# Mutating a nanobody against DNA polymerase III subunit chi

A phenylalanine was the only aromatic residue at the site studied on the chi subunit of gammaproteobacterial DNA polymerase III. It lay in a helical surface that also carried methionines and a leucine, with lysines and acidic residues nearby. The binder was a 113-residue nanobody. All structures and outcomes here were computed, and none was tested experimentally.

Target sequence: MKEVDFYILSKDDIGSTMMFVCKLSEKAYKMKKSISILTPNHDFSEKLSELLWGFKKESFLPNTIKISKKKECSNSISVTHNEDFLDNSDVLINLSDQDMDNCQSANRLIEIIPNNEELKKRARKKYKEYKESNYDVRSHNIK

Starting nanobody: EVQLVESGGGVVQPGGSLRLSCVASRIDLSLYVMAWYRQTPGNQRDWLATISRRGITFYADSVKGRFTVSRDNAKNTVYLQMNSLRPEDTALYYCRDFYHDYWGQGTLVTVSS

Here is the predicted structure of the unmutated complex.
Amino acid sequence: MKEVDFYILSKDDIGSTMMFVCKLSEKAYKMKKSISILTPNHDFSEKLSELLWGFKKESFLPNTIKISKKKECSNSISVTHNEDFLDNSDVLINLSDQDMDNCQSANRLIEIIPNNEELKKRARKKYKEYKESNYDVRSHNIK
Amino acid sequence: EVQLVESGGGVVQPGGSLRLSCVASRIDLSLYVMAWYRQTPGNQRDWLATISRRGITFYADSVKGRFTVSRDNAKNTVYLQMNSLRPEDTALYYCRDFYHDYWGQGTLVTVSS
Repeated sequence: MKEVDFYILSKDDIGSTMMFVCKLSEKAYKMKKSISILTPNHDFSEKLSELLWGFKKESFLPNTIKISKKKECSNSISVTHNEDFLDNSDVLINLSDQDMDNCQSANRLIEIIPNNEELKKRARKKYKEYKESNYDVRSHNIK
Repeated sequence: EVQLVESGGGVVQPGGSLRLSCVASRIDLSLYVMAWYRQTPGNQRDWLATISRRGITFYADSVKGRFTVSRDNAKNTVYLQMNSLRPEDTALYYCRDFYHDYWGQGTLVTVSS
């Protein structure tokens, strides 16, 4: 059964969102999981990739920005704004408004929800849709 | 124990400029992504700017084009240059590294005529 975890953040800014995603990616990376991150746009992908590489000296997170469907890199973390460029991975982290339905191959999906009322409304709709599609869905409020 | 000390705050007229400094002890700031925040009474801290280890900068829309974050690794210092200040920029300003959950005391900026 596929799993979805919703992480509802306490703040709505891009800086706080990127900080949380870096920490989450570090945790999954240390567990030897492959990770795909779907971002809202290319500029976001570039910024996030920079932060992952330089998160901190002891735990930099090697990653590749995907700009095509080609499988061109061996890094276990990939970042893209285009869902068509997503690799198969153990974990998919969604930072976009795109719906992640049954067409994704990852067994664990993560939905990151900044503290924004419009995004929370969309998240509640996604939550219902995932449950109707027989996903194991969990929700977490992050302080 | 890590200590971050913000300074350079003060009273300035609208349209004026200030340069804030963030100096660290017991931590090498060149090893971390650094950020600036501000807080008004009764509100959460708002993110303003981030600077990567290589000096790549990101800004909140509210300050983009007016504020510039920079770093001087030789002095173990991060700066926030604030130009074209407005009364709504009145706040307590904080720096932090991107990894540790720690806040300094902040430095107060007051923009008033």

Residues are numbered sequentially along each chain, without an antibody numbering scheme. Each trial was compared with the parent sequence, the best design up to that point.

## Leucine in place of Arg53, tryptophan in place of Phe58

These two CDR2 mutations were predicted to diminish binding. In the parent sequence, Arg53 lay against target Gly54, and Phe58 against target Lys47 and Leu51. The variant could not be placed reliably, leaving the responsible mutation unidentified.

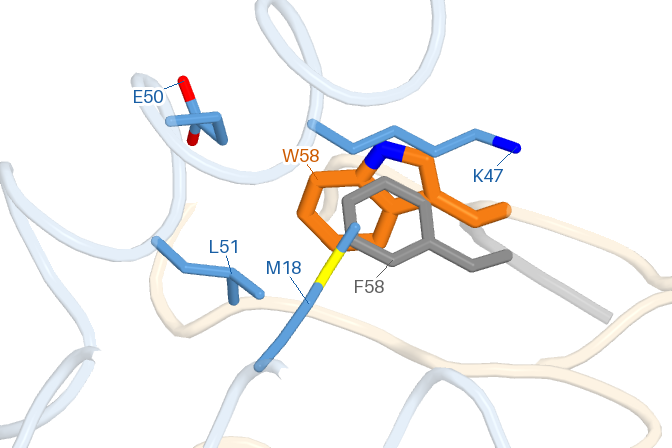
Tryptophan (orange) in place of Phe58 (gray), with target Met18, Lys47, Glu50 and Leu51 (blue). The close-ups each come from a single predicted structure, whose polar contacts are dashed; a bond that most other predictions lack is treated as absent in the text.

## Tyrosine in place of Ile56, tryptophan in place of Phe58

Enlarging both CDR2 side chains was expected to diminish binding. Ile56 had rested on target Glu50, beside the patch covered by Phe58. Two larger rings may have crowded this surface, although no dependable complex emerged to show it.

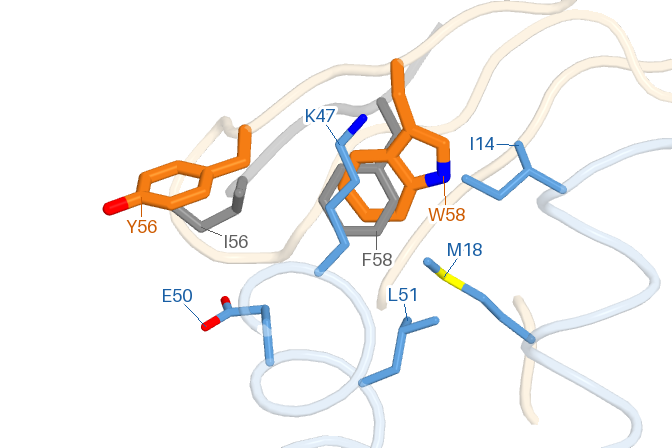
Tyrosine in place of Ile56 and tryptophan in place of Phe58, with target Lys47, Glu50 and Leu51.

## Threonine in place of Phe58, leucine in place of Phe98

Predicted binding diminished with this pair. Phe98, in CDR3, had covered target Met19, Leu51 and Phe55, so both mutations removed rings adjoining Leu51. Lost nonpolar contact was a plausible cause, but the variant's position was uncertain.

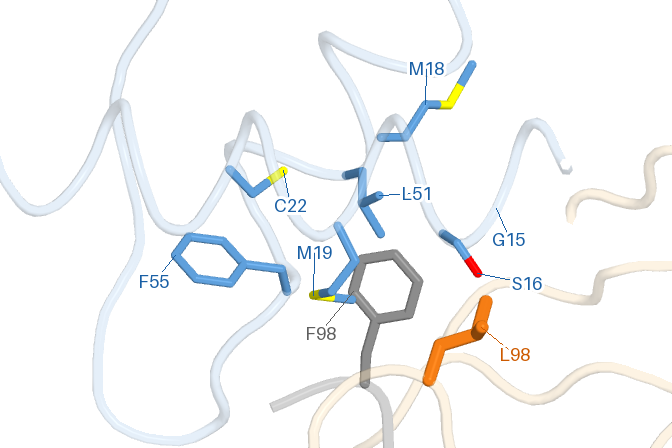
Leucine in place of Phe98, with target Met19, Leu51 and Phe55.

## Glycine in place of Tyr32

This CDR1 mutation was predicted to diminish binding, and it yielded no trustworthy pose. The tyrosine had leaned on target Lys56. Glycine offered no side chain for that contact and may also have loosened the loop.

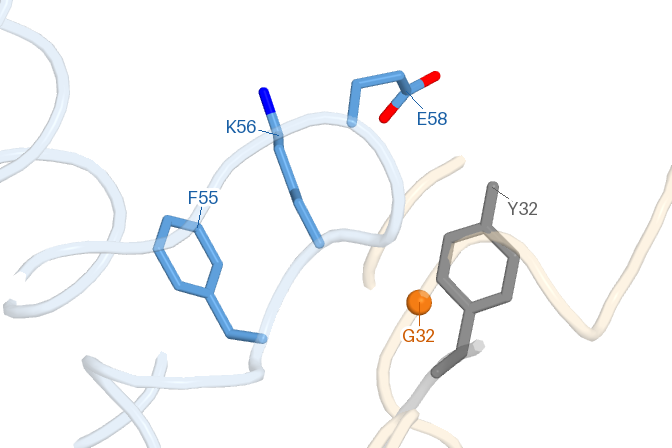
Glycine in place of Tyr32, with target Phe55, Lys56 and Glu58.

## Glutamine in place of Phe58, histidine in place of Phe98

Exchanging both phenylalanines for polar residues diminished computed binding. No pose was well defined. Glutamine and histidine are costly to remove from water and may have suited the surface around target Leu51 poorly.

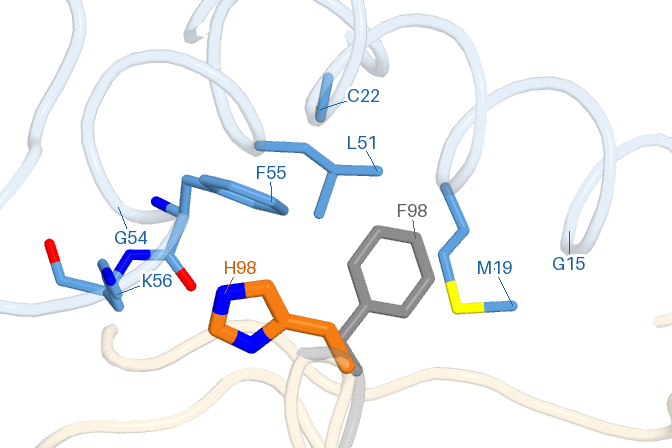
Histidine in place of Phe98, overlaid on the earlier design's pose, with target Met19, Leu51 and Phe55.

## Arginine in place of Phe58

On its own, this CDR2 mutation was predicted to diminish binding. The variant lacked a reliable pose, but the chemistry suggested a mismatch: a positive charge replaced a ring that had touched both the nonpolar Leu51 and the positive Lys47 of the target.

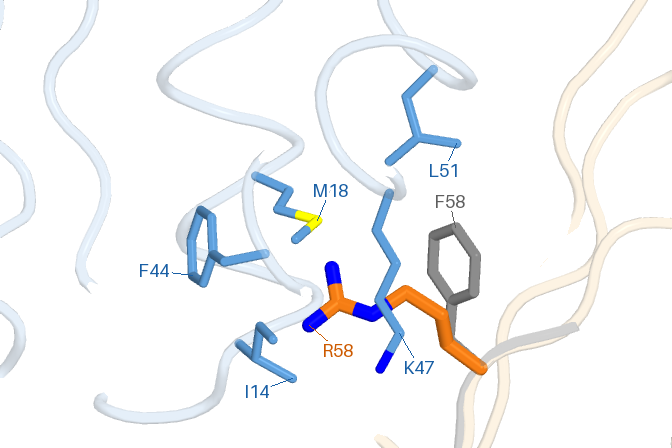
Arginine in place of Phe58, overlaid on the earlier design's pose, with target Met18, Lys47 and Leu51.

## Aspartate in place of Leu31, methionine in place of Ile56

Together, these mutations were predicted to boost binding greatly, and the variant became the parent sequence. In CDR1, Asp31 kept the leucine's contact with target Lys57 and added a salt bridge to it. In CDR2, where isoleucine had touched only target Glu50, the longer, flexible Met56 also reached Lys47 and Leu51. Charge pairing and wider packing could each have contributed.

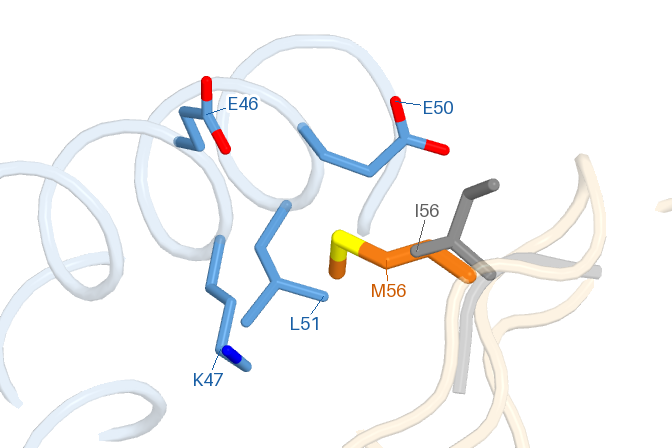
Methionine in place of Ile56, with target Lys47, Glu50 and Leu51.

## Lysine in place of Ser52, tyrosine in place of Arg53

Modelled binding diminished sharply with these CDR2 mutations. Ser52 had sat against target Glu50 and hydrogen bonded to it, while Arg53 met target Gly54. Lysine can pair with glutamate, but may have been too long for a space that suited serine. With two mutations and no credible pose, this remained conjecture.

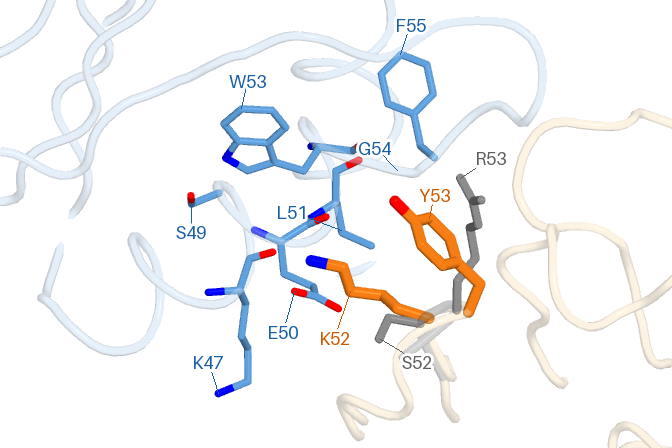
Lysine in place of Ser52 and tyrosine in place of Arg53, overlaid on the earlier design's pose, with target Glu50 and Gly54.

## Tyrosine in place of Val33

This single CDR1 mutation was predicted to diminish binding severely. Val33 had fitted against target Leu51, whereas the variant found no convincing placement. The much larger ring probably lacked room.

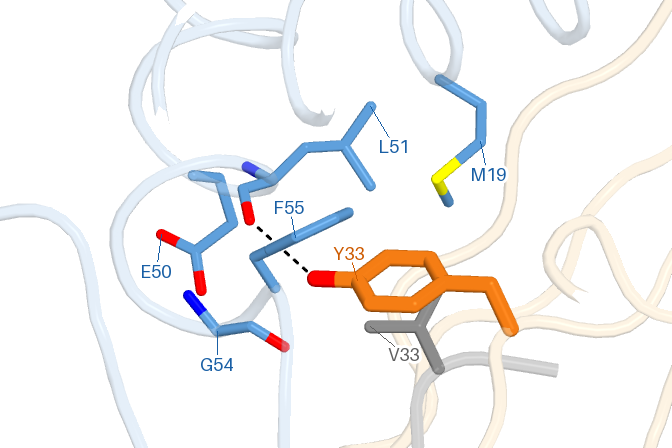
Tyrosine in place of Val33, with target Met19, Leu51 and Phe55.

## Valine in place of Arg96

The mutation, at the base of CDR3, was expected to diminish binding. Arginine had only grazed target Met19, and valine made no consistent contact. Nanobody Tyr37 gained a hydrogen bond to target Ser16, but Phe98 lost touch with target Leu51, suggesting that Arg96 helped to position the loop.

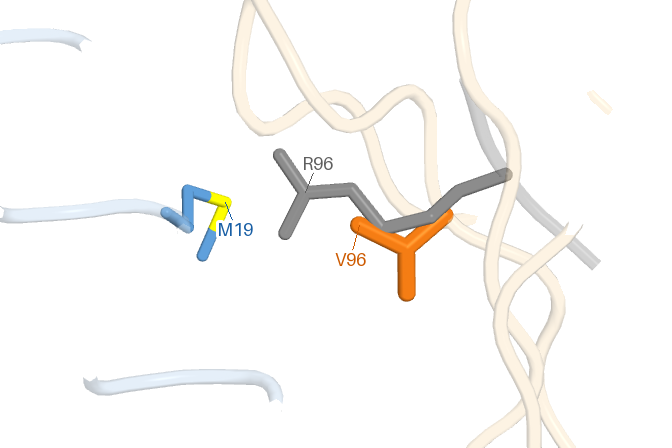
Valine in place of Arg96, with target Met19.

## Threonine in place of Asp31, leucine in place of Phe98

This combination diminished predicted binding. Thr31 still touched target Lys57 but could not form the salt bridge, and Leu98 met target Gly15 instead of Met19 and Leu51.

The wider interface also shifted. Nanobody Val33 gained contact with target Met19, and Tyr37 with target Asp13, while framework Arg45 lost its backbone hydrogen bond to target Lys11. Trp47 and Ser52 also lost some packing against the target. Either mutation could have driven the decline.

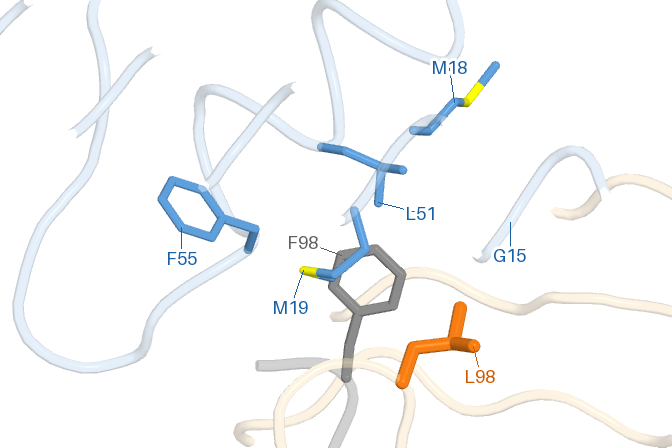
Leucine in place of Phe98, with target Gly15, Met19 and Leu51.

## Lysine in place of Arg53, isoleucine in place of Phe58

These CDR2 mutations were predicted to boost binding, and both were carried forward. Lys53 preserved the contact with target Gly54 and added hydrogen bonds to the target backbone at Gly54 and Lys56. Ile58 touched only target Lys47, whereas phenylalanine in the parent sequence had also reached Ile14, Met18 and Leu51. Framework Gln44 newly met target Lys11. The hydrogen bonds may have outweighed the lost packing, but neither mutation was tested alone.

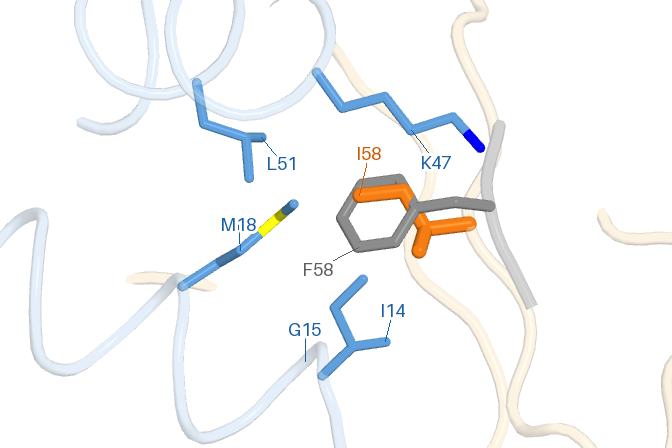
Isoleucine in place of Phe58, with target Ile14, Met18, Lys47 and Leu51.

## Phenylalanine in place of Tyr99

Removing this CDR3 hydroxyl boosted predicted binding, giving a new parent sequence. Tyrosine had lain against target Lys23, Phe55 and Lys56 and hydrogen bonded to Glu26. Phenylalanine instead contacted target Met19, Cys22 and Phe55, so the ring had apparently settled into more nonpolar surroundings. Nanobody Ile58 also reached target Met18, while Phe98 gained target Gly15 and lost Phe55.

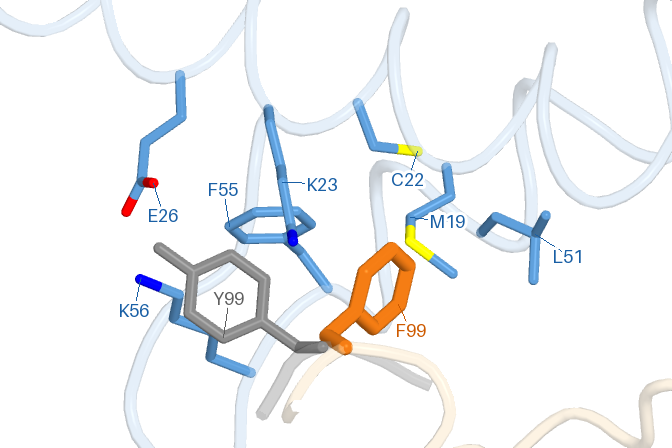
Phenylalanine in place of Tyr99, with target Met19, Cys22, Glu26 and Phe55.

## Glycine in place of Arg54

Predicted binding was essentially unchanged by this CDR2 mutation, which was not retained. Arg54 had formed a salt bridge with target Glu50 in the starting design, but only brushed it in the parent sequence, as did glycine. The side chain apparently contributed little by then.

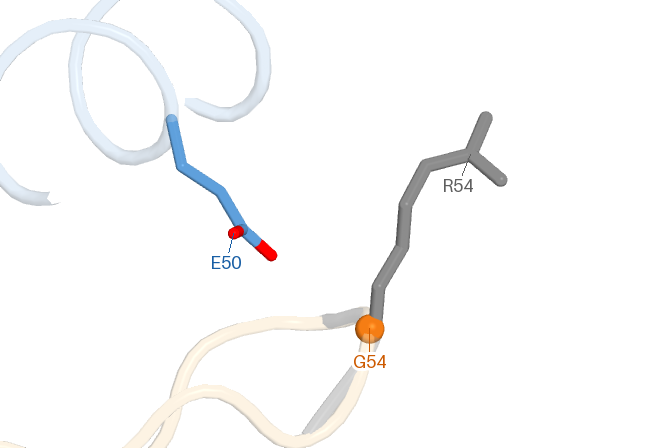
Glycine in place of Arg54, with target Glu50.

## Histidine in place of Arg54

Histidine left computed binding about level, and the parent sequence was kept. Like arginine, it made only marginal contact with target Glu50, consistent with a tolerant position at the rim.

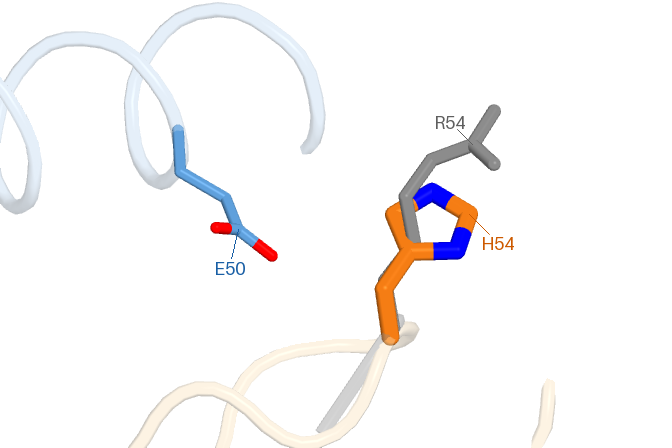
Histidine in place of Arg54, with target Glu50.

## Tyrosine in place of Arg54, tyrosine in place of Phe99

The two tyrosines were predicted to diminish binding markedly. Tyr54 lay against target Glu50, but Tyr99 left target Met19, Cys22 and Phe55 for Lys56. Nanobody Phe98 traded target Gly15 for Phe55, and framework Asp46 lost a salt bridge with target Lys11. The earlier comparison at position 99 implicated the restored hydroxyl, although Tyr54 may have added to the loss.

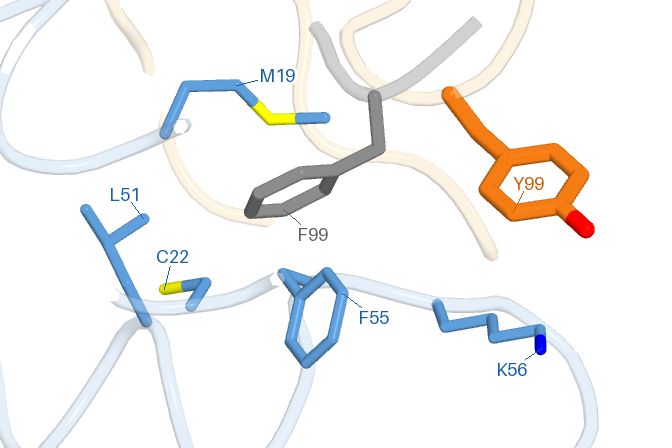
Tyrosine in place of Phe99, with target Met19, Cys22, Phe55 and Lys56.

## The resulting design

The best design carried Asp31, Lys53, Met56, Ile58 and Phe99. Its interface was modelled with confidence, and it was predicted to bind far better than the starting nanobody.

Final sequence: EVQLVESGGGVVQPGGSLRLSCVASRIDLSDYVMAWYRQTPGNQRDWLATISKRGMTIYADSVKGRFTVSRDNAKNTVYLQMNSLRPEDTALYYCRDFFHDYWGQGTLVTVSS

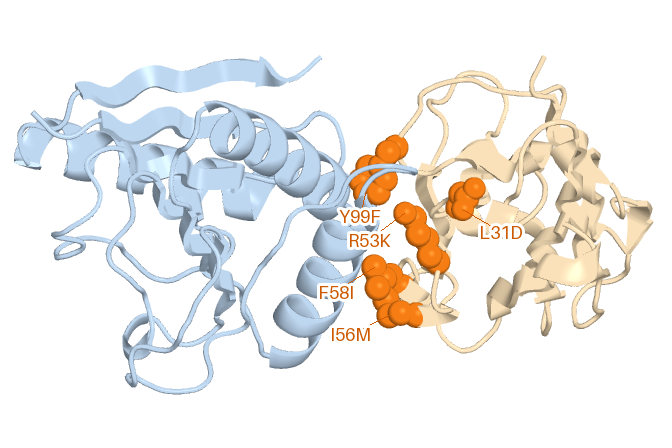
The final complex, with the target pale blue, the nanobody pale orange and the side chains that differ from the start as orange spheres.

## What the target asked of a binder

The predictions favored nonpolar side chains of suitable size at the center. Nanobody Phe98 and Phe99 together covered target Gly15, Met19, Cys22 and Phe55. Val33, Met56 and Ile58 gathered around target Leu51, with the latter two also reaching Lys47. Framework Trp47 lay across target Asp13, Ile14 and Gly15.

Around this core, the favored design made polar contacts: the small Ser52 with target Glu50, Lys53 with the target backbone at Lys56, and framework Arg45 and Asp46 with target Lys11. Asp31 and Tyr32 rested on target Lys57, although the aspartate's salt bridge was absent from the final model. Nanobody position 54 tolerated glycine or histidine.

Single mutations argued against tyrosine at nanobody positions 33 and 99, glycine at 32, arginine at 58 and valine at 96. Paired mutations suggested, less firmly, avoiding tryptophan or polar residues at 58, a long side chain at 52 and replacement of Phe98.